# Minibinder variants against a Corynebacterium effector binding domain protein

Target sequence: MNQITLPAHSTLVAHDTVGPDALREFFDHYYPLLHEFTESVGVLPQAARAYYFSPPGEAFDIAAGFVIADEDLDLIAPLIDDIGDGHVSLKRFEEIEAVVKRVTCAYSDLGAQWDEFAAATEADGHAVDRLLIEEYVTMGDDQDAPVTNLFIPLTRPQ

Starting binder sequence: GDEELRERFARLMASAEEVYRENKDRYSPEVRERKESLFREYRENPDSVLEQYGAAYEFVLYRLKR

In silico complex, binder last:
């Protein structure tokens, strides 16, 4: 397993608790909304990430959205209230040490990939905390499945 | 799909470049060089830049096709 430092960063997110059957609708609603917002303010997202704050179960405590470069935060922060949606915010994440697994698979297969990755991380002597991070690297195409980075923190974010 | 994604990304990149020019003085020389290099790369190779950032829009692309 590859260990990396994930730098401190800020992510423009929608944050809510949703059931598994509502997770797709959550992404389908908020990613276009956040995209339109970043376009309107002229800020290029640096990455797309989802942050899961609870163990997999009947509900997901999830924040999902776009990493914003520190130099662009002043353009975003004053305008967030204009979105008029109480679930949208700019969330700061402290620097962490994490293990990363890069997977190429359909999104429907990510659950199985997470199970394998979590088990391997525990076998390596590390507790798997409730924070799990997905970073969407490529969308895939006719020939290739999407590429996703999976992160398991080794230190708790503050 | 691909055509609409390219059009939406082109609008984002145009907006981002305009905002960069309006706010150029707030950035360090290092940040300015990085942003200018990105905008130059986009003009020369738009699909390469789209591929770097296109994963952020996969759910948008999927929804727009439906």
């Amino acid at each position: 397993m590859n260990q990396i430092t994930l730098p401190a960063h800020s992510t423009l997110v929608a944050h809510d608790t949703v059931g598994p059957d509502a997770l797709r609708e959550f992404f389908d609603h908020y990613y276009p909304l956040l995209h339109e917002f970043t376009e309107s303010v002229g800020v290029l997202p640096q990455a797309a990430r989802a942050y899961y704050f609870s163990p997999p179960g009947e509900a997901f405590d999830i924040a999902a959205g776009f990493v914003i470069a520190d130099e662009d935060l002043d353009l975003i922060a004053p305008l967030i209230d204009d979105i008029g949606d109480g679930h949208v915010s700019l969330k700061r994440f402290e620097e962490i040490e994490a293990v990363v697994k890069r997977v190429t698979c359909a999104y429907s297969d990510l659950g199985a990939q997470w199970d394998e990755f979590a088990a391997a991380t525990e076998a390596d002597g590390h507790a798997v905390d409730r924070l799990l991070i997905e970073e969407y690297v490529t969308m895939g195409d006719d020939q290739d499945a999407p590429v996703t980075n999976l992160f398991i923190p080794l230190t708790r974010p503050q | 799909g691909d055509e609409e994604l390219r059009e939406r990304f082109a609008r984002l990149m145009a907006s981002a470049e305009e905002v960069y020019r309006e706010n150029k003085d707030r950035y360090s020389p290092e940040v300015r060089e990085r942003k200018e290099s990105l905008f130059r790369e986009y003009r020369e190779n738009p699909d390469s830049v789209l591929e770097q950032y296109g994963a952020a829009y996969e759910f948008v692309l999927y929804r727009l096709k439906r």

The target was a bacterial transcription activator effector binding domain-containing protein from Corynebacterium, or possibly one domain of it. The binder had 66 residues in three helices. Helix 1 lay along target Glu39 and the loop bearing Gly42 and Leu44, while helix 2 faced the target's acidic Glu71 and Asp72. Helix 3 met a largely aromatic target surface that included Phe27, Tyr31, His35, Phe66 and Tyr107.

Each design was made from the incumbent, the best design up to that point, and all mutations refer to the binder. Every structure and outcome here was predicted by a model, with no experimental test.

1. The predicted effect of p.Arg11Leu/p.Met13Phe, both in helix 1, was negative. Binder Arg11 had formed a salt bridge with target Glu39, which leucine only grazed. Phenylalanine at 13 rested on target Leu44 as methionine had, while binder Ala16 replaced Phe9 against that leucine and binder Val19 left target Leu75. Losing the charge pair was a plausible cost, though the mutations were not separated. The starting design remained the incumbent.

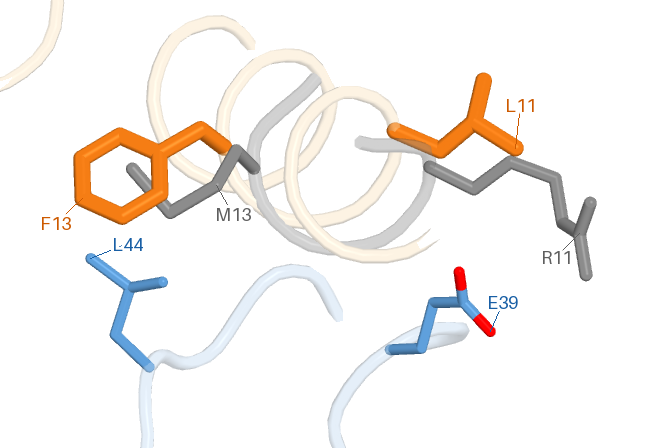
The p.Arg11Leu/p.Met13Phe mutations, with old side chains in gray, new ones in orange, and target Glu39 and Leu44 in blue. These views use one predicted model apiece and draw its polar contacts as dashes; the text follows the consensus of the predictions, so the two can differ.

2. In helix 3, p.Ala56Val/p.Phe59Ile was predicted to improve binding. Alanine at 56 had touched target Phe66, and valine also reached Pro45 and Ala47, suggesting that its extra methyl groups filled spare hydrophobic space. Isoleucine at 59 kept target Tyr31 but exchanged Phe27 and Tyr107 for Tyr136 and Met139. Either mutation could have supplied the gain, and both were carried forward.

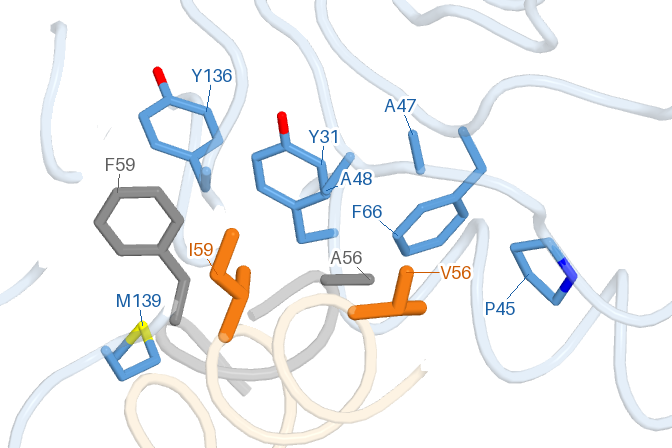
The p.Ala56Val/p.Phe59Ile mutations among target Tyr31, Pro45, Ala47, Phe66, Tyr136 and Met139.

3. With p.Arg26Ile/p.Glu58Ile, the predicted effect was positive. Position 26, at the end of helix 1, traded a salt bridge with target Asp74 for packing on Leu75, which binder Asn23 now touched too. In helix 3, Glu58 had packed on target Met139 and hydrogen-bonded to its backbone, whereas isoleucine found no stable partner in this model. Nonpolar cover for target Leu75 may have outweighed the lost polar contacts. Both mutations entered the incumbent.

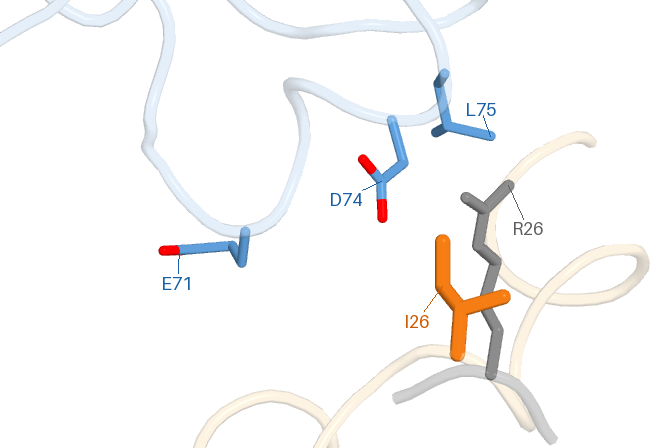
The p.Arg26Ile mutation beside target Glu71, Asp74 and Leu75.

4. The pair p.Leu12Ile/p.Lys35Glu was predicted to impair binding severely. In the incumbent, Leu12 of helix 1 lay against target Glu39 and Leu44, and Lys35 of helix 2 formed a salt bridge with target Asp72. The variant could not be placed reliably on the target, so its contacts were unknown. Repulsion between the new glutamate and that aspartate was one possible cause, and a poor fit of the β-branched isoleucine another. Neither was kept.

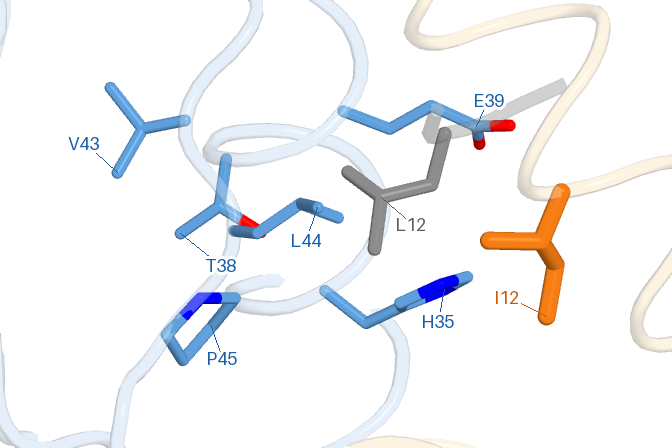
The p.Leu12Ile site with target His35, Thr38, Glu39, Val43, Leu44 and Pro45.

5. For p.Tyr27Ala/p.Tyr53Trp, the predicted effect was strongly negative. Tyr27, in the loop after binder helix 1, had packed on target Glu71 and hydrogen-bonded to Asp72. Alanine did neither, and nearby binder Asn23 and Ile26 came away from target Leu75. Tryptophan at 53, in helix 3, kept target Leu44 and added Gln46. The losses clustered around position 27, suggesting that its tyrosine anchored this region, although the bulkier tryptophan may also have hurt. The incumbent stood.

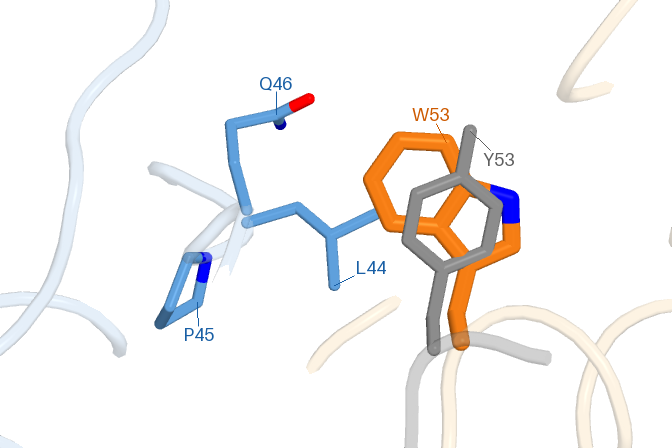
The p.Tyr53Trp mutation next to target Leu44, Pro45 and Gln46.

6. Predicted binding was essentially unchanged by p.Val31Thr/p.Tyr57Leu. Threonine, close to valine in shape, preserved the helix 2 contact with target Glu71. Leucine at 57, in helix 3, still leaned on target His35 but lacked tyrosine's hydrogen bond to it. The binder shifted, gaining contacts with target Glu39, Pro45 and Val137 as its Ile59 left target Met139. These changes may have offset one another, and the design was not adopted.

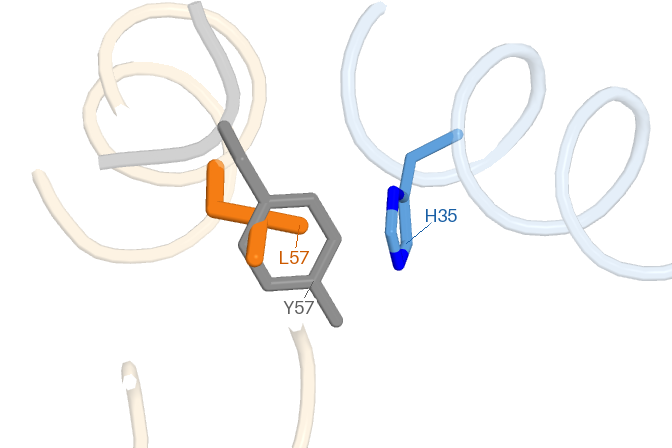
The p.Tyr57Leu mutation against target His35.

7. The helix 3 mutations p.Ala55Gln/p.Arg63Leu had a large negative predicted effect. Alanine at 55 had no persistent contact in the incumbent, and glutamine only brushed target Val137 and Thr138. Arginine at 63 had rested on target Tyr107, whereas leucine met Tyr31. Removing a positive charge near target Asp28, its salt-bridge partner in the starting model, may have mattered, but the contacts did not clearly explain so large a loss. Both were discarded.

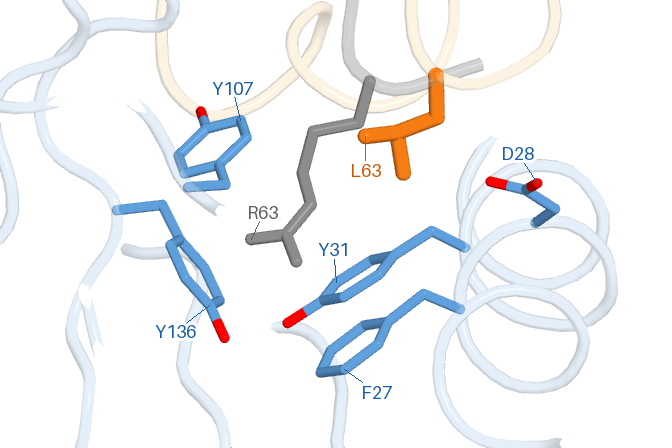
The p.Arg63Leu mutation with target Phe27, Asp28, Tyr31, Tyr107 and Tyr136.

8. The design carrying p.Leu5Tyr/p.Ile59Pro was predicted to bind about as well as the incumbent. Tyrosine at 5, early in helix 1, reached target Met139, where leucine had made no lasting contact. Position 59 moved from that methionine to target Tyr31 and Ala48, and contacts with target Pro45 and Val137 appeared elsewhere. Proline usually strains a helix, so the added packing may have balanced a backbone cost. The incumbent was retained.

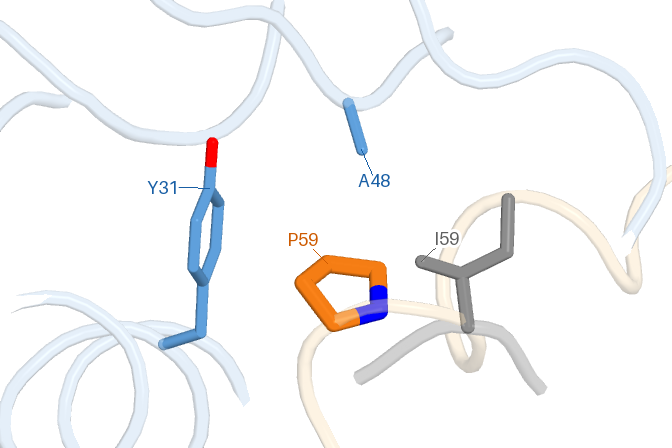
The p.Ile59Pro mutation near target Tyr31 and Ala48, with the old binder laid onto the new pose.

9. Introducing p.Ser15Asn/p.Leu38Ala was predicted to impair binding greatly. Serine at 15, in helix 1, had hydrogen-bonded to the backbone of target Glu39, and asparagine bonded to that of Ser40 as well. Binder Leu38, in helix 2, had only skimmed target Leu44, and alanine lost that touch. These contacts left the result unexplained; the smaller side chain at 38 might have weakened the binder's own core. Neither mutation went forward.

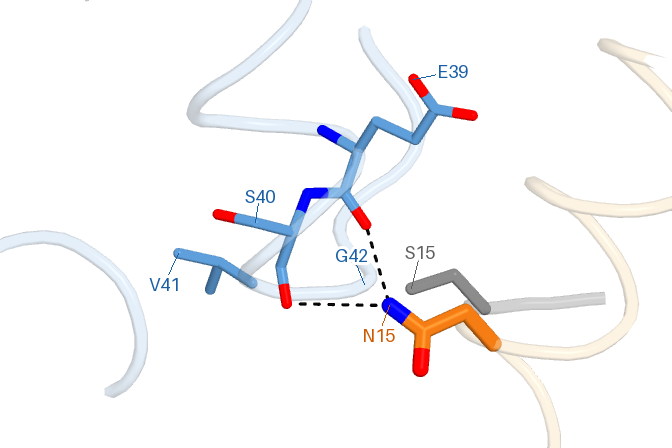
The p.Ser15Asn mutation alongside target Glu39, Ser40, Val41 and Gly42.

10. The predicted effect of p.Ile26Ser/p.Ile58Lys was sharply negative. Serine at 26 gave up isoleucine's packing on target Leu75, binder Asn23 left it too, and binder Tyr27 lost its hydrogen bond to target Asp72. Lysine at 58 gained contact with target Met139, where isoleucine had none. As in design 5, the decline accompanied an uncovering of target Leu75, consistent with a need for nonpolar bulk there, though the lysine could have contributed. The incumbent stayed.

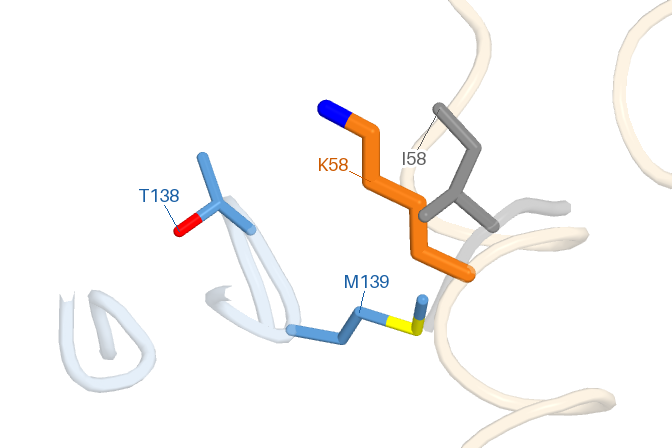
The p.Ile58Lys mutation beside target Thr138 and Met139.

11. Late in helix 3, p.Val60Ile/p.Tyr62Arg had a roughly neutral predicted effect. Isoleucine at 60 sat on target Tyr31 just as valine had. Tyrosine at 62 had lacked a steady partner, and arginine made only glancing contact with target Met139 and Gly140. The interface appeared to gain or lose little, and the pair was set aside.

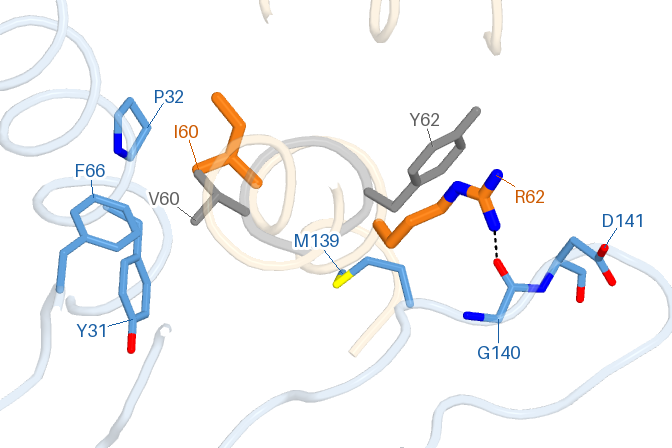
The p.Val60Ile/p.Tyr62Arg mutations with target Tyr31, Pro32, Phe66, Met139, Gly140 and Asp141.

12. The combination p.Ile59Phe/p.Tyr62Trp was predicted to improve binding. Isoleucine at 59 had touched target Met139 in the incumbent; phenylalanine settled among target Phe27, Tyr31, Tyr107 and Tyr136. Tryptophan at 62 also reached target Tyr107, which tyrosine had not. The pose shifted, bringing binder Leu12 and Val56 onto target Pro45 and binder Ala55 onto target Val137, while binder Val60 left target Tyr31. Large rings probably suited this aromatic cluster, although their separate shares were unknown. This became the incumbent.

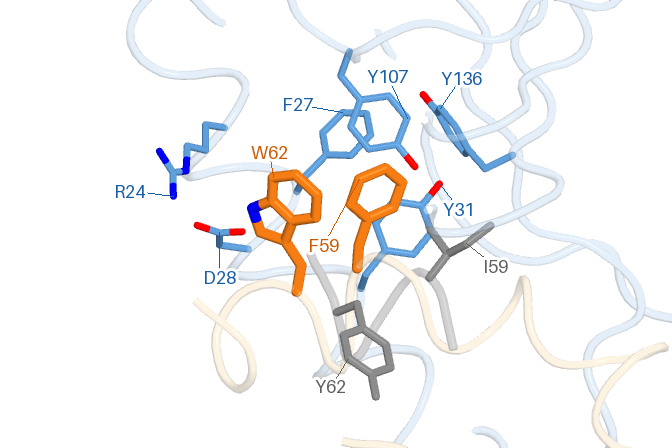
The p.Ile59Phe/p.Tyr62Trp mutations among target Phe27, Tyr31, Tyr107 and Tyr136, with the old binder superposed on the new pose.

13. For p.Val56Ala/p.Phe59Glu, the model predicted a strongly negative effect. Alanine at 56 lost valine's hold on target Pro45 and Phe66, and glutamate at 59 abandoned the aromatic cluster for target Met139. Binder Leu12 also left target Pro45, and binder Tyr57 lost its hydrogen bond to target His35. Shrinking one hydrophobic side chain and charging another likely undermined the packing of helix 3. Both mutations were dropped.

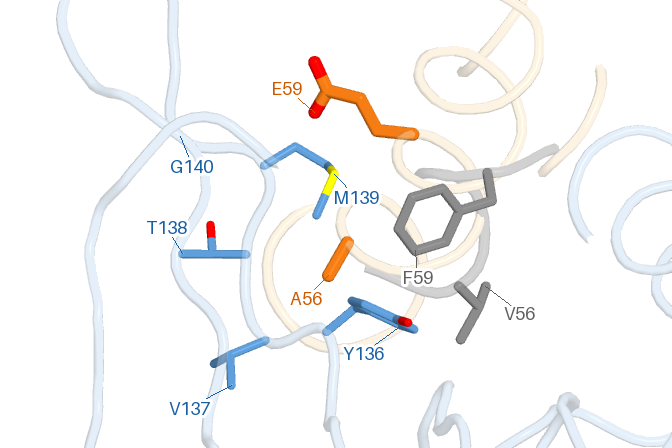
The p.Val56Ala/p.Phe59Glu mutations near target Tyr136 through Gly140, with the old binder overlaid on the new pose.

14. Together, p.Arg11Ile/p.Val31Lys were predicted to impair binding markedly. Isoleucine at 11 forfeited the salt bridge to target Glu39, while lysine at 31 kept valine's contact with target Glu71 and paired with Asp74. The binder moved, losing its Ser15 hydrogen bond and the packing of its Leu12 and Val19 on target Pro45 and Leu75, respectively. The new charge pair apparently could not make up for a loosened helix 1, and the incumbent held.

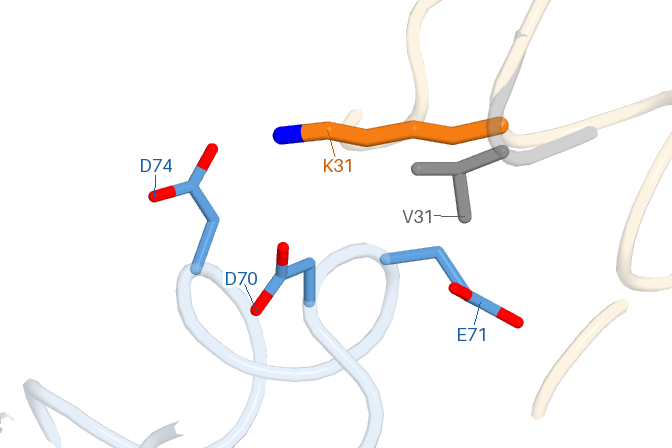
The p.Val31Lys mutation by target Asp70, Glu71 and Asp74, with the old binder laid onto the new pose.

15. With p.Val31Ser/p.Tyr53Met, the predicted effect was heavily negative. Serine still touched target Glu71 and methionine still touched Leu44, so the direct contacts explained little. Elsewhere, binder Leu12 left target Pro45, binder Ile58 lost a contact it had acquired with target Tyr136, and the hydrogen bond to target His35 disappeared. The slimmer side chains may have supported the pose less well. The design was not kept.

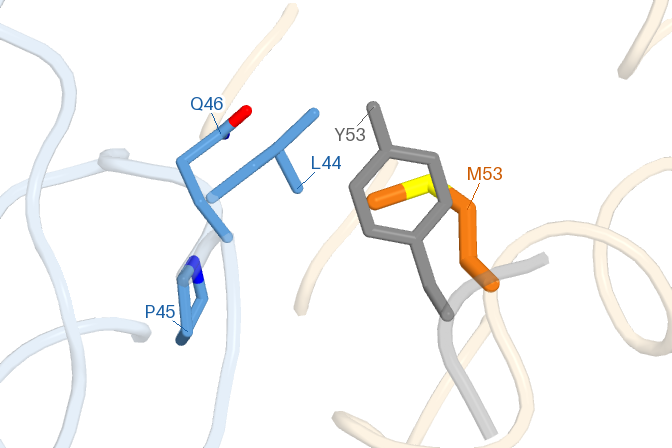
The p.Tyr53Met mutation against target Leu44, Pro45 and Gln46.

16. The mutations p.Leu12Ala/p.Tyr57Leu were predicted to impair binding. Leucine at 12 had spanned target Glu39, Leu44 and Pro45, whereas alanine scarcely reached Glu39. Position 57 kept its packing on target His35 without the hydrogen bond, and binder Ala55 and Phe59 lost target Val137 and Phe27, respectively. Because p.Tyr57Leu had been tolerated in design 6, albeit in another background, the truncation at 12 seemed the likelier cause. The incumbent was unchanged.

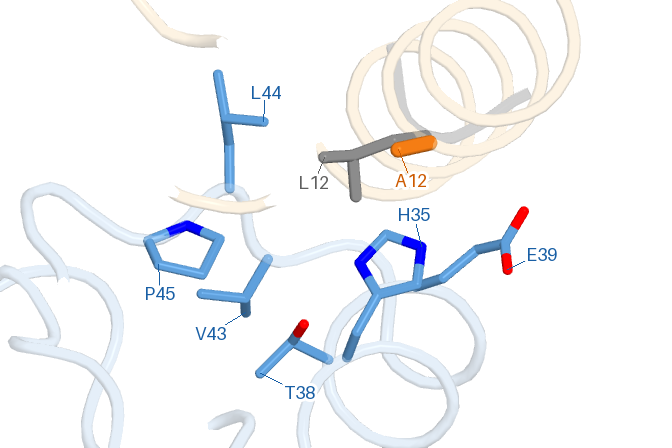
The p.Leu12Ala mutation with target His35, Thr38, Glu39, Val43, Leu44 and Pro45.

17. In helix 3, p.Tyr53Gln/p.Tyr57Leu had a negative predicted effect. Glutamine at 53 merely brushed target Leu44 and Pro45, where tyrosine had packed on Leu44, and leucine at 57 again touched target His35 without a hydrogen bond. Binder Leu12 left target Pro45, while binder Leu5 gained target Met139. A flexible polar side chain was probably a poorer cover for the hydrophobic loop than a ring. Neither mutation was retained.

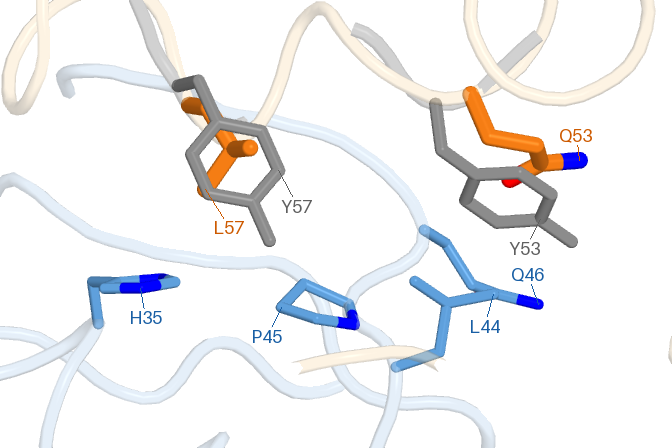
The p.Tyr53Gln/p.Tyr57Leu mutations beside target His35, Leu44, Pro45 and Gln46.

18. The pair p.Ser15Gln/p.Val31Lys was predicted to impair binding severely. Glutamine kept serine's hydrogen bond to the target Glu39 backbone, and lysine again touched target Glu71 and added a salt bridge to Asp74. Helix 1 gained packing on target Val41, Gly42 and Leu44, but lost its Arg11 salt bridge, its Leu12 contact with target Pro45 and its Val19 contact with target Leu75. The resemblance to design 14 cast suspicion on the lysine, which was never tried alone. The incumbent remained.

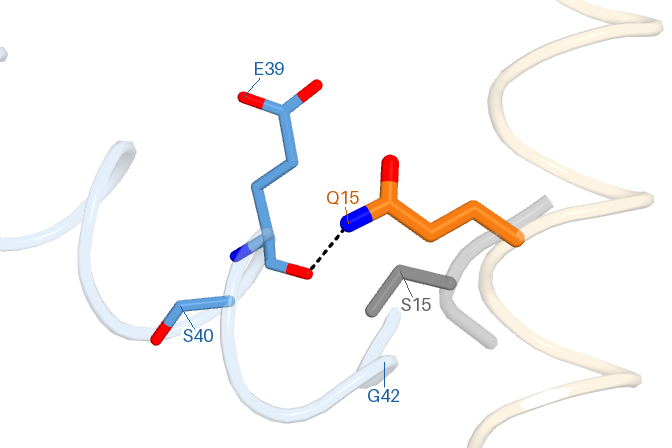
The p.Ser15Gln mutation near target Glu39, Ser40 and Gly42.

Design 12 was the best overall and was predicted to bind far better than the start, with a confidently modelled interface. It carried p.Arg26Ile/p.Ala56Val/p.Glu58Ile/p.Tyr62Trp, position 59 having returned to phenylalanine.

Final binder sequence: GDEELRERFARLMASAEEVYRENKDIYSPEVRERKESLFREYRENPDSVLEQYGAVYIFVLWRLKR

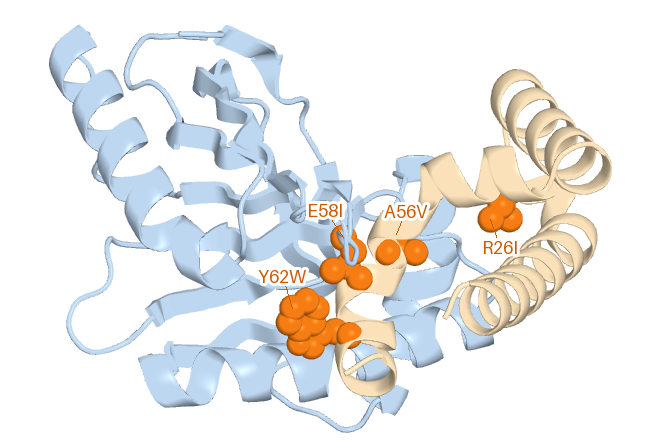
The whole final complex, with the target in pale blue, the binder in pale orange and side chains that differ from the start as orange spheres.

The predictions favored a hydrophobic helix 3: aromatic rings at binder positions 59 and 62 against the cluster around target Tyr107, valine at 56 on target Pro45 and Phe66, and isoleucine at 58, which ultimately packed on target Tyr107, Tyr136, Thr138 and Met139. They also favored binder Leu12 and Tyr53 over target Leu44, and a nonpolar residue at 26 over target Leu75. The preferred polar contacts joined binder Arg11 and Ser15 to target Glu39, and binder Tyr27, Arg34 and Lys35 to target Glu71 and Asp72. Binder Thr31, Leu57 and Ile60 each appeared in a design with unchanged predicted binding.

Because mutations came in pairs, preferences at single positions remained inferences. Within that limit, the predictions disfavored removing binder Arg11 or Arg63, placing acids at 35 or 59, shrinking the side chains at 12, 26, 27, 38 or 56, lengthening Ser15, replacing Tyr53, and putting lysine or serine at 31.